Client: The target is a thioredoxin-like fold domain-containing protein from Methanocorpusculaceae.

Target sequence: MTPISVEVIGYTYRPCGPFPCDKDRSCGLVECFEKETLAFAFPALEKALKEKYGDRVSLILTSLDEGIPERVVEIVKIDHPPLPIILVNGHVVPVGAISVPRISEYIDAAL

Starting minibinder: PLDELRELFERFAEANGEYLEDFVEFFEEFLEAIERAVDGDRLEEARVNLYILLRQVQETREYYADSDRPIEVPDELMDALEDMKEELEERLEQ

Folding the sequences together gives this model.
Amino acid sequence: MTPISVEVIGYTYRPCGPFPCDKDRSCGLVECFEKETLAFAFPALEKALKEKYGDRVSLILTSLDEGIPERVVEIVKIDHPPLPIILVNGHVVPVGAISVPRISEYIDAAL
Amino acid sequence: PLDELRELFERFAEANGEYLEDFVEFFEEFLEAIERAVDGDRLEEARVNLYILLRQVQETREYYADSDRPIEVPDELMDALEDMKEELEERLEQ
């Protein structure tokens, strides 16, 4: 059985999109780590989704710190997605945040 | 249009930098990347960075429009971003 793939594309070691967020989290985003780097936010997302879905999900972080890979350039040109770019089974989903409940909606739809 | 975008960003950053440090830092980093790419005639790189920047500015503006803490992203700044986008698209089609 092939697990549902969740790919997160963004900047790992700097405050990256998604905005809006500040250091005090005044933006009000639910379960979002957008003011923190993906170096911290991605492991938290992975833990939460693995607790919820077990082996039925597989998570991948693709870092833009070293440049924007050609595959990601094509995604940006076509879909104009917010950062972080979230892919579920290779399809861009319009979440733009590290949000367990919002990403779970797309995982559930793919089950 | 890049010089105008830089000027408008500087005014916005001065007015809002204390509230939105992460957003202002993000905006400035992408604007610098766009400026470097244009100076180096790497227009596709400039366009991709501008697409990312523009989308994140739109998301920030829309998010705060629905909150108790509205921010003011001036229409002039949004217009300058769109003008730069159109210019890069035109230059890349030539």

Consultant: All structures here are predicted, and each effect reflects a computed rating of the interface rather than a measurement.

Client: What does I52R do, in the binder's second helix?

Consultant: It is predicted to be strongly deleterious. I52 rests against the target's V76 and L83, whereas the arginine mutant has no reliable binding pose. That greasy patch probably cannot accommodate a long, charged side chain.

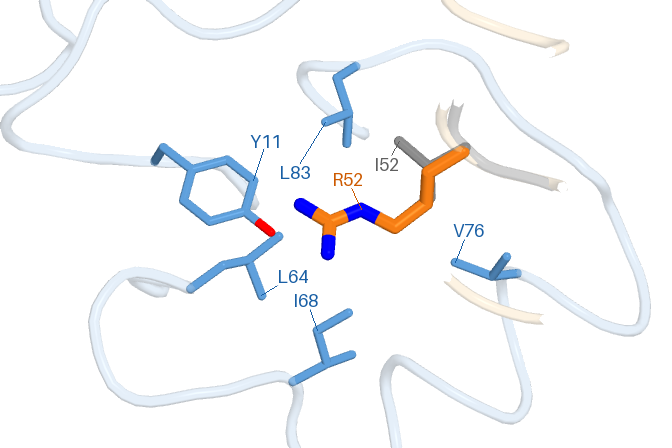
I52R overlaid on the parent's pose near Y11, V76 and L83, with the old side chain gray, the new one orange and target residues blue. Here and below, any dashes link polar atoms that lie close in one sampled model; only those that persist from model to model count as bonds in the text.

Client: And R55Y, a turn further along?

Consultant: This mutant underperforms badly in silico. R55 hydrogen-bonds to the backbone of the target's H80 and lies against P82; with tyrosine, the binder cannot be placed with confidence. A rigid ring may be unable to reproduce arginine's reach and bonding geometry.

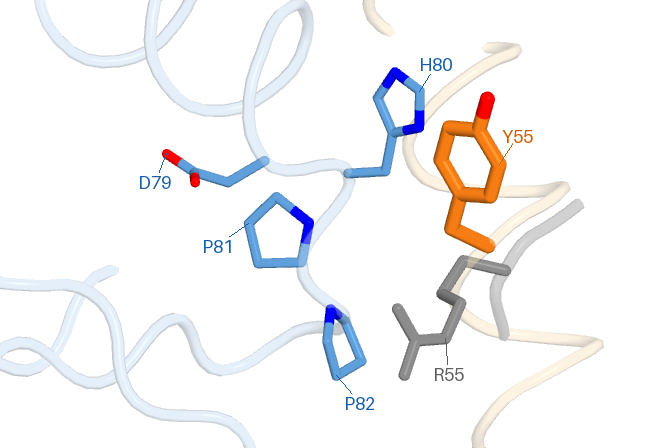
R55Y beside the target's H80, P81 and P82.

Client: What about F23V with F26Y, in the first helix?

Consultant: The pair is predicted to be neutral. F23 has no stable target contact, and valine only grazes the target's P20. Position 26 trades the target's C16 for P15, G17 and P18. The pose shifts, with the binder's F30 moving from the target's Y11 to L83, so gains and losses may cancel. The parent stays.

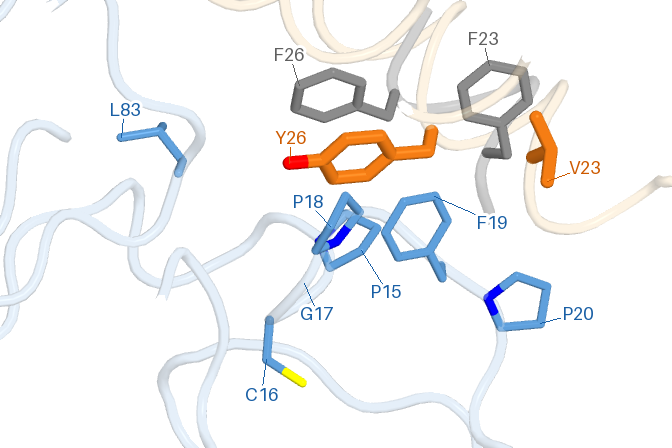
F23V and F26Y along the target's P15 to P20 stretch.

Client: How does the binder's D22Y fare?

Consultant: The score is essentially unchanged. Tyrosine keeps aspartate's contact with the target's P15 and adds K35, while the binder's F26 also reaches P15. The extra contact brings no evident benefit, and the substitution is left behind.

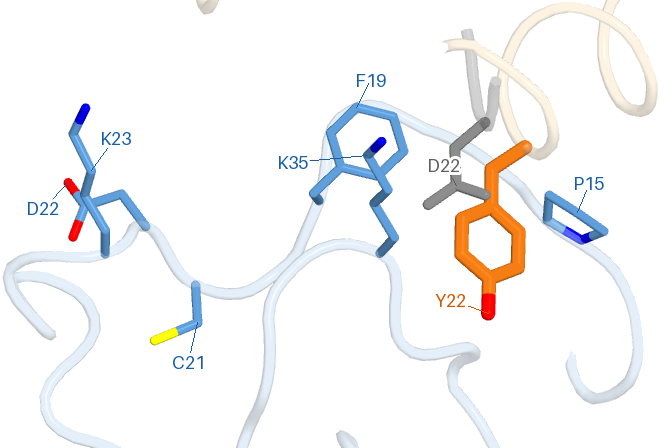
D22Y near the target's P15 and K35.

Client: What happens with I52L?

Consultant: Predicted affinity rises, and this mutant becomes the parent. Leucine touches the same target residues, V76 and L83, so the contacts alone do not explain the gain. It stays hydrophobic, unlike arginine, and its different branching may suit the patch or the helix better than isoleucine's.

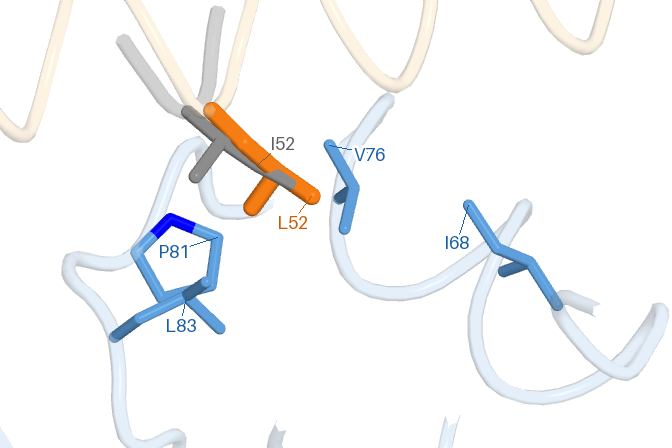
I52L next to the target's V76 and L83.

Client: Suppose F30Y is combined with R55T?

Consultant: That mutant is far inferior by the score. The ring at position 30 still meets the target's Y11. Threonine retains the P82 contact but loses arginine's hydrogen bond to the H80 backbone. That loss is a plausible cause, though the added hydroxyl at position 30 could also matter.

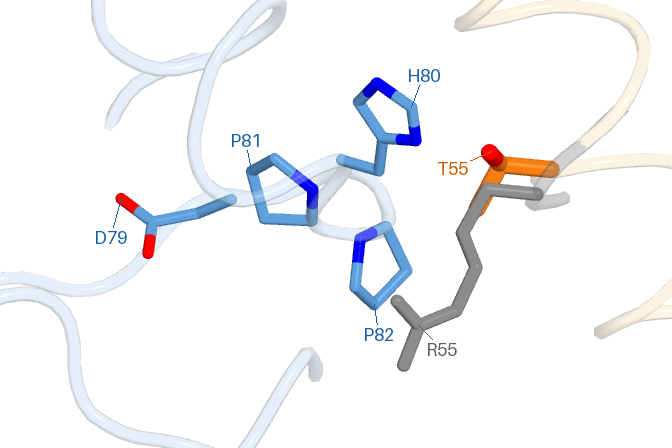
R55T by the target's H80 and P82.

Client: And Y51N with Y64F, both in the second helix?

Consultant: Predicted affinity falls sharply. Y51 spans the target's V76, K77 and H80, while asparagine reaches only V76. Y64 leans on the target's F19, which phenylalanine scarcely brushes. Both positions give up packing, so the blame cannot be assigned to either, and a new salt bridge from the binder's E21 to the target's K35 does not compensate.

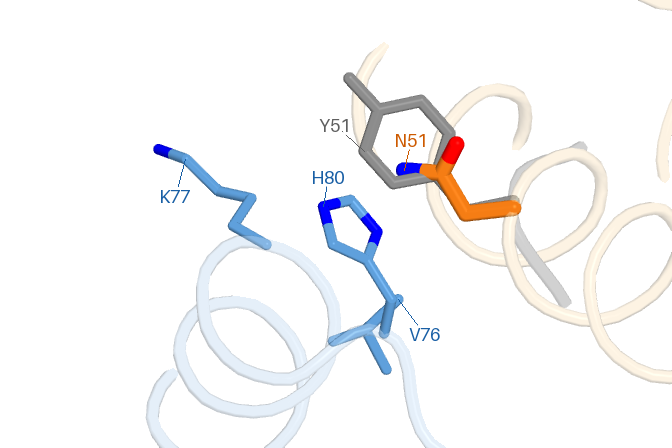
Y51N facing the target's V76, K77 and H80.

Client: What does F23M do?

Consultant: It outperforms the parent in silico and is carried forward with L52. Where phenylalanine has no lasting contact, methionine settles against the target's G17 and P18, and the binder's F26 gains Y11 and R14. A flexible, nonpolar chain seems to fit this loop well, even though the binder's D22 loses a salt bridge to K35.

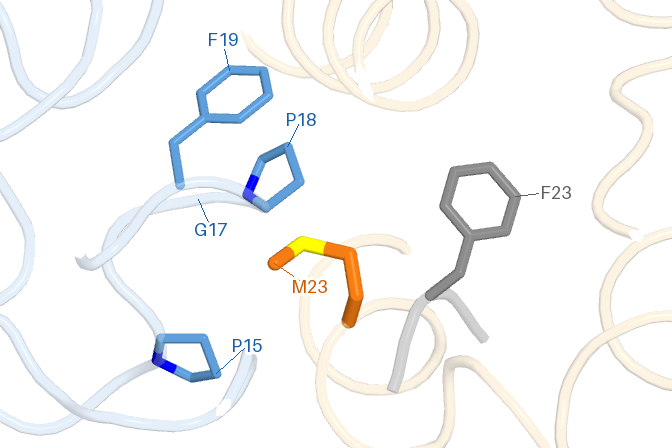
F23M near the target's G17 and P18.

Client: How about V48Q, in the second helix?

Consultant: The substitution is predicted to be severely deleterious. V48 nestles against V73, V76 and K77 on a target helix, and no dependable pose emerges with glutamine. A longer, polar side chain probably fits poorly against those valines.

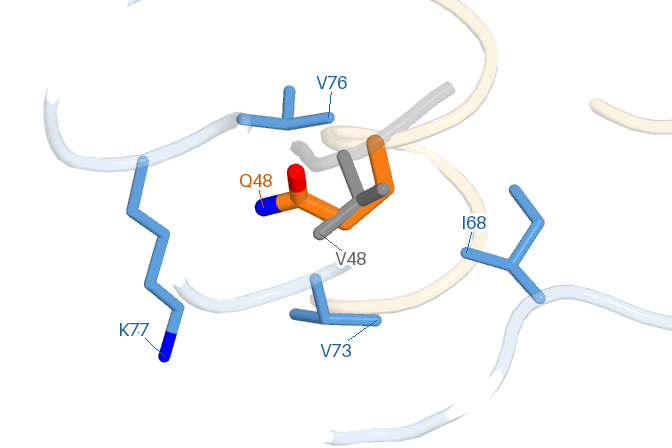
V48Q among the target's V73, V76 and K77.

Client: And E44A, a turn earlier?

Consultant: Predicted affinity holds steady, so the parent remains. Alanine gives up the salt bridge to the target's K77 and has no consistent contact. Either that bridge contributes little, or new packing offsets its loss: the binder's V48 reaches the target's I68, and E59 reaches P18.

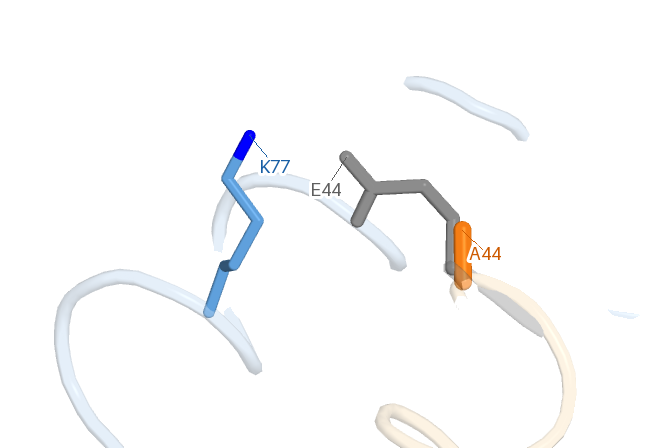
E44A opposite the target's K77.

Client: What about E44D?

Consultant: It performs on a par with the parent in silico and is not kept. The shorter acid still pairs with the target's K77. Together with the alanine result, this suggests a tolerant position.

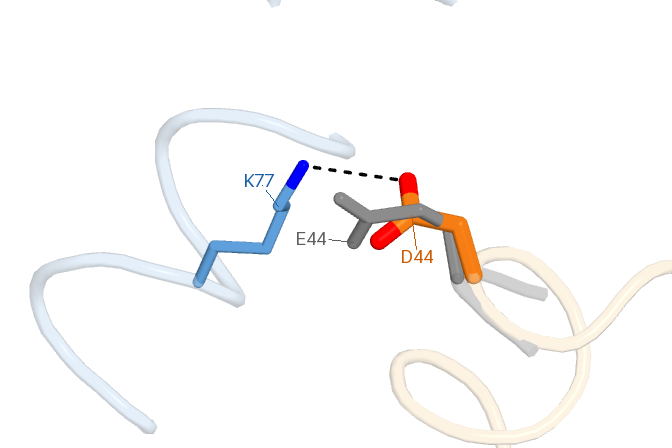
E44D with the target's K77.

Client: What comes of M23N plus Y51P?

Consultant: The mutant underperforms by a wide margin in silico. M23 covers the target's G17 and P18, and Y51 covers V76, K77 and H80; with both replaced, the pose is uncertain. Asparagine is shorter and more polar than methionine, while proline removes a ring and may distort the second helix. Either could contribute.

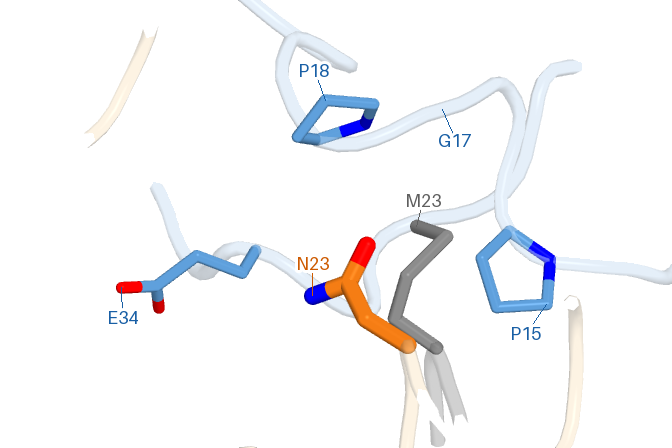
M23N overlaid on the parent's pose near the target's P15, G17 and P18.

Client: And R55W?

Consultant: It is greatly inferior by the score. As with tyrosine, arginine's hold on the target's H80 backbone and P82 gives way to no credible pose. Aromatic bulk apparently cannot stand in for a slender, flexible hydrogen-bond donor.

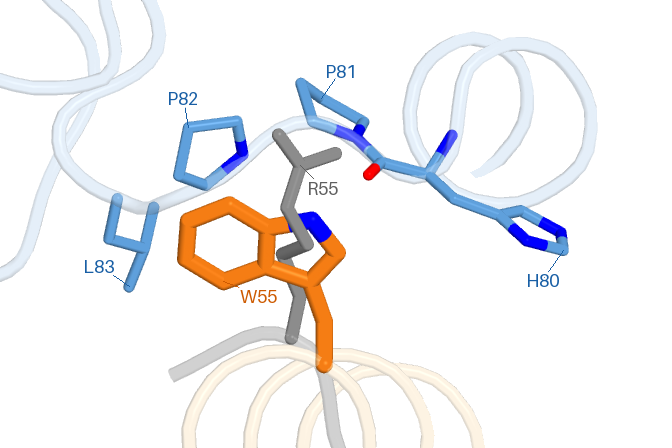
R55W beside the target's H80 to L83 loop.

Client: What does E29A do, in the first helix?

Consultant: Predicted affinity falls. Alanine still touches the target's R14 but cannot form glutamate's salt bridge, and the binder's F26 loses contact with Y11. This charge pair seems to matter more than the one at position 44.

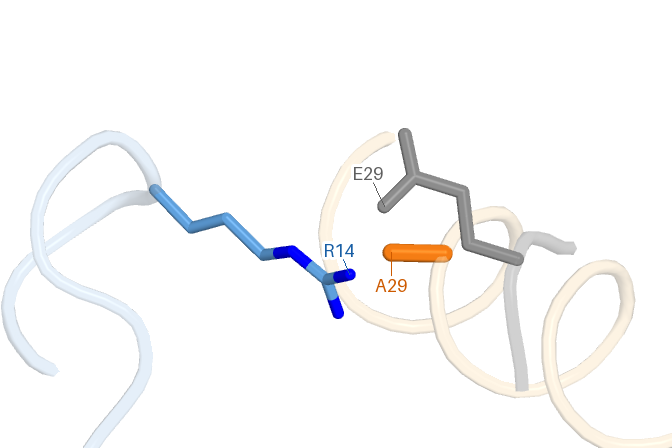
E29A next to the target's R14.

Client: And E29G together with E59I?

Consultant: The pair is predicted to be deleterious. Glycine replaces the salt bridge to the target's R14 with a backbone hydrogen bond. Isoleucine, in the second helix, keeps the P82 contact and adds F19. Given E29A, the missing charge is a likely cause, but the effect of E59I alone is unknown.

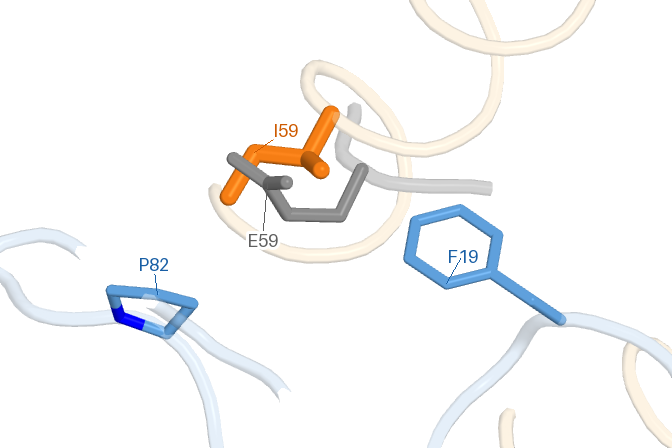
E59I near the target's F19 and P82.

Client: How do R47K and R55Q fare together?

Consultant: Predicted affinity drops steeply. R47 sits near the target's like-charged K77, while lysine makes no regular contact. Glutamine keeps P82 but bonds to the backbone of P81 and L83 instead of H80. The binder's Y51 picks up that H80 bond yet loses K77, L52 loses V76, and Q56 loses its bond to L83. The shorter residue at position 55 may unsettle its neighbors, though R47K could share responsibility.

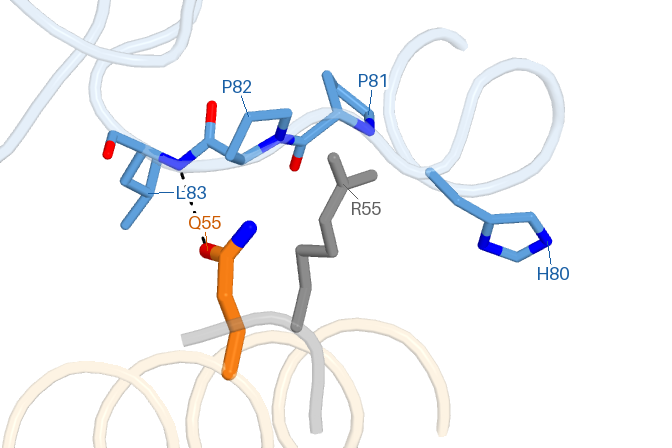
R55Q along the target's H80, P81, P82 and L83.

Client: What about P1G with R69F, both outside the helices?

Consultant: This mutant is superior by the score and becomes the parent. Position 1 has no persistent target contact before or after, and phenylalanine forms none in place of R69's salt bridge to the target's E34. Elsewhere, the binder's E25 gains packing on the target's R14, and E44 on K77. The benefit may be indirect; the contacts do not clearly explain it, and neither substitution can take the credit alone.

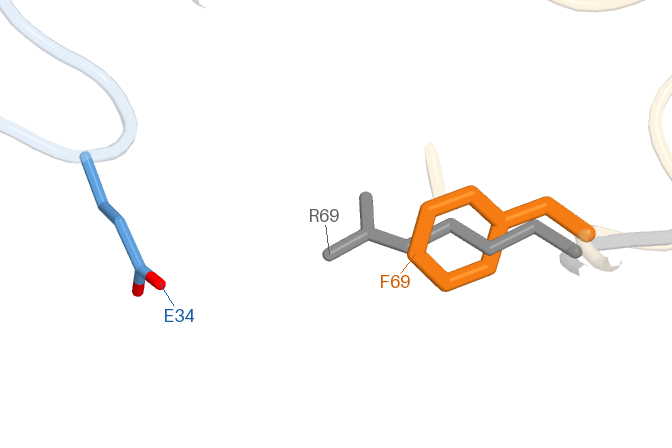
R69F and the target's E34.

Client: And Y51G with R55Q?

Consultant: The mutant underperforms heavily in silico. Y51 and R55 together engage the target's V76, K77, H80 and P82, and no convincing pose remains without them. Glycine removes the ring and tends to weaken helices, while glutamine shortens the reach at position 55, so both may contribute.

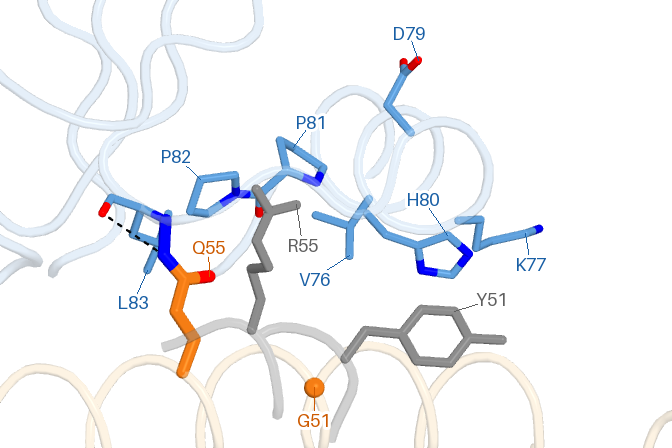
Y51G and R55Q near the target's V76, K77, H80 and P82.

Client: Which design is best overall?

Consultant: The one carrying P1G, F23M, I52L and R69F. It is far superior to the start by the score, with a confidently predicted interface.

Final sequence: GLDELRELFERFAEANGEYLEDMVEFFEEFLEAIERAVDGDRLEEARVNLYLLLRQVQETREYYADSDFPIEVPDELMDALEDMKEELEERLEQ

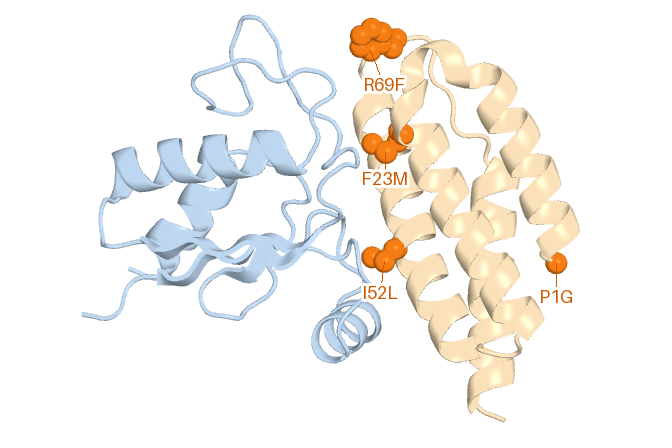
The final complex, with the target pale blue, the binder pale orange and side chains that differ from the start as orange spheres.

Client: What does this target want from a binder?

Consultant: On the second helix, the predictions favor compact hydrophobic residues: V48 against the target's V73 and V76, and L52 against V76 and L83. Beside them, they favor arginine at position 55, bonding to the H80 backbone and lying on P82. The broad ring of Y51 over V76, K77 and H80 also looks important, although it is only ever replaced alongside another substitution. The binder's Q56 adds a hydrogen bond to the L83 backbone.

On the first helix, they favor flexible, nonpolar M23 at the target's proline-rich loop, where it touches P15 in the final model, and an acid at position 29 facing R14. The binder's E25 also pairs with R14, while F26 and F30 cover Y11. Positions 22 and 44 appear forgiving.

The predictions argue against long polar or charged side chains at 48 and 52, aromatic or shorter residues at 55, stripping the ring from 51, and removing the charge at 29.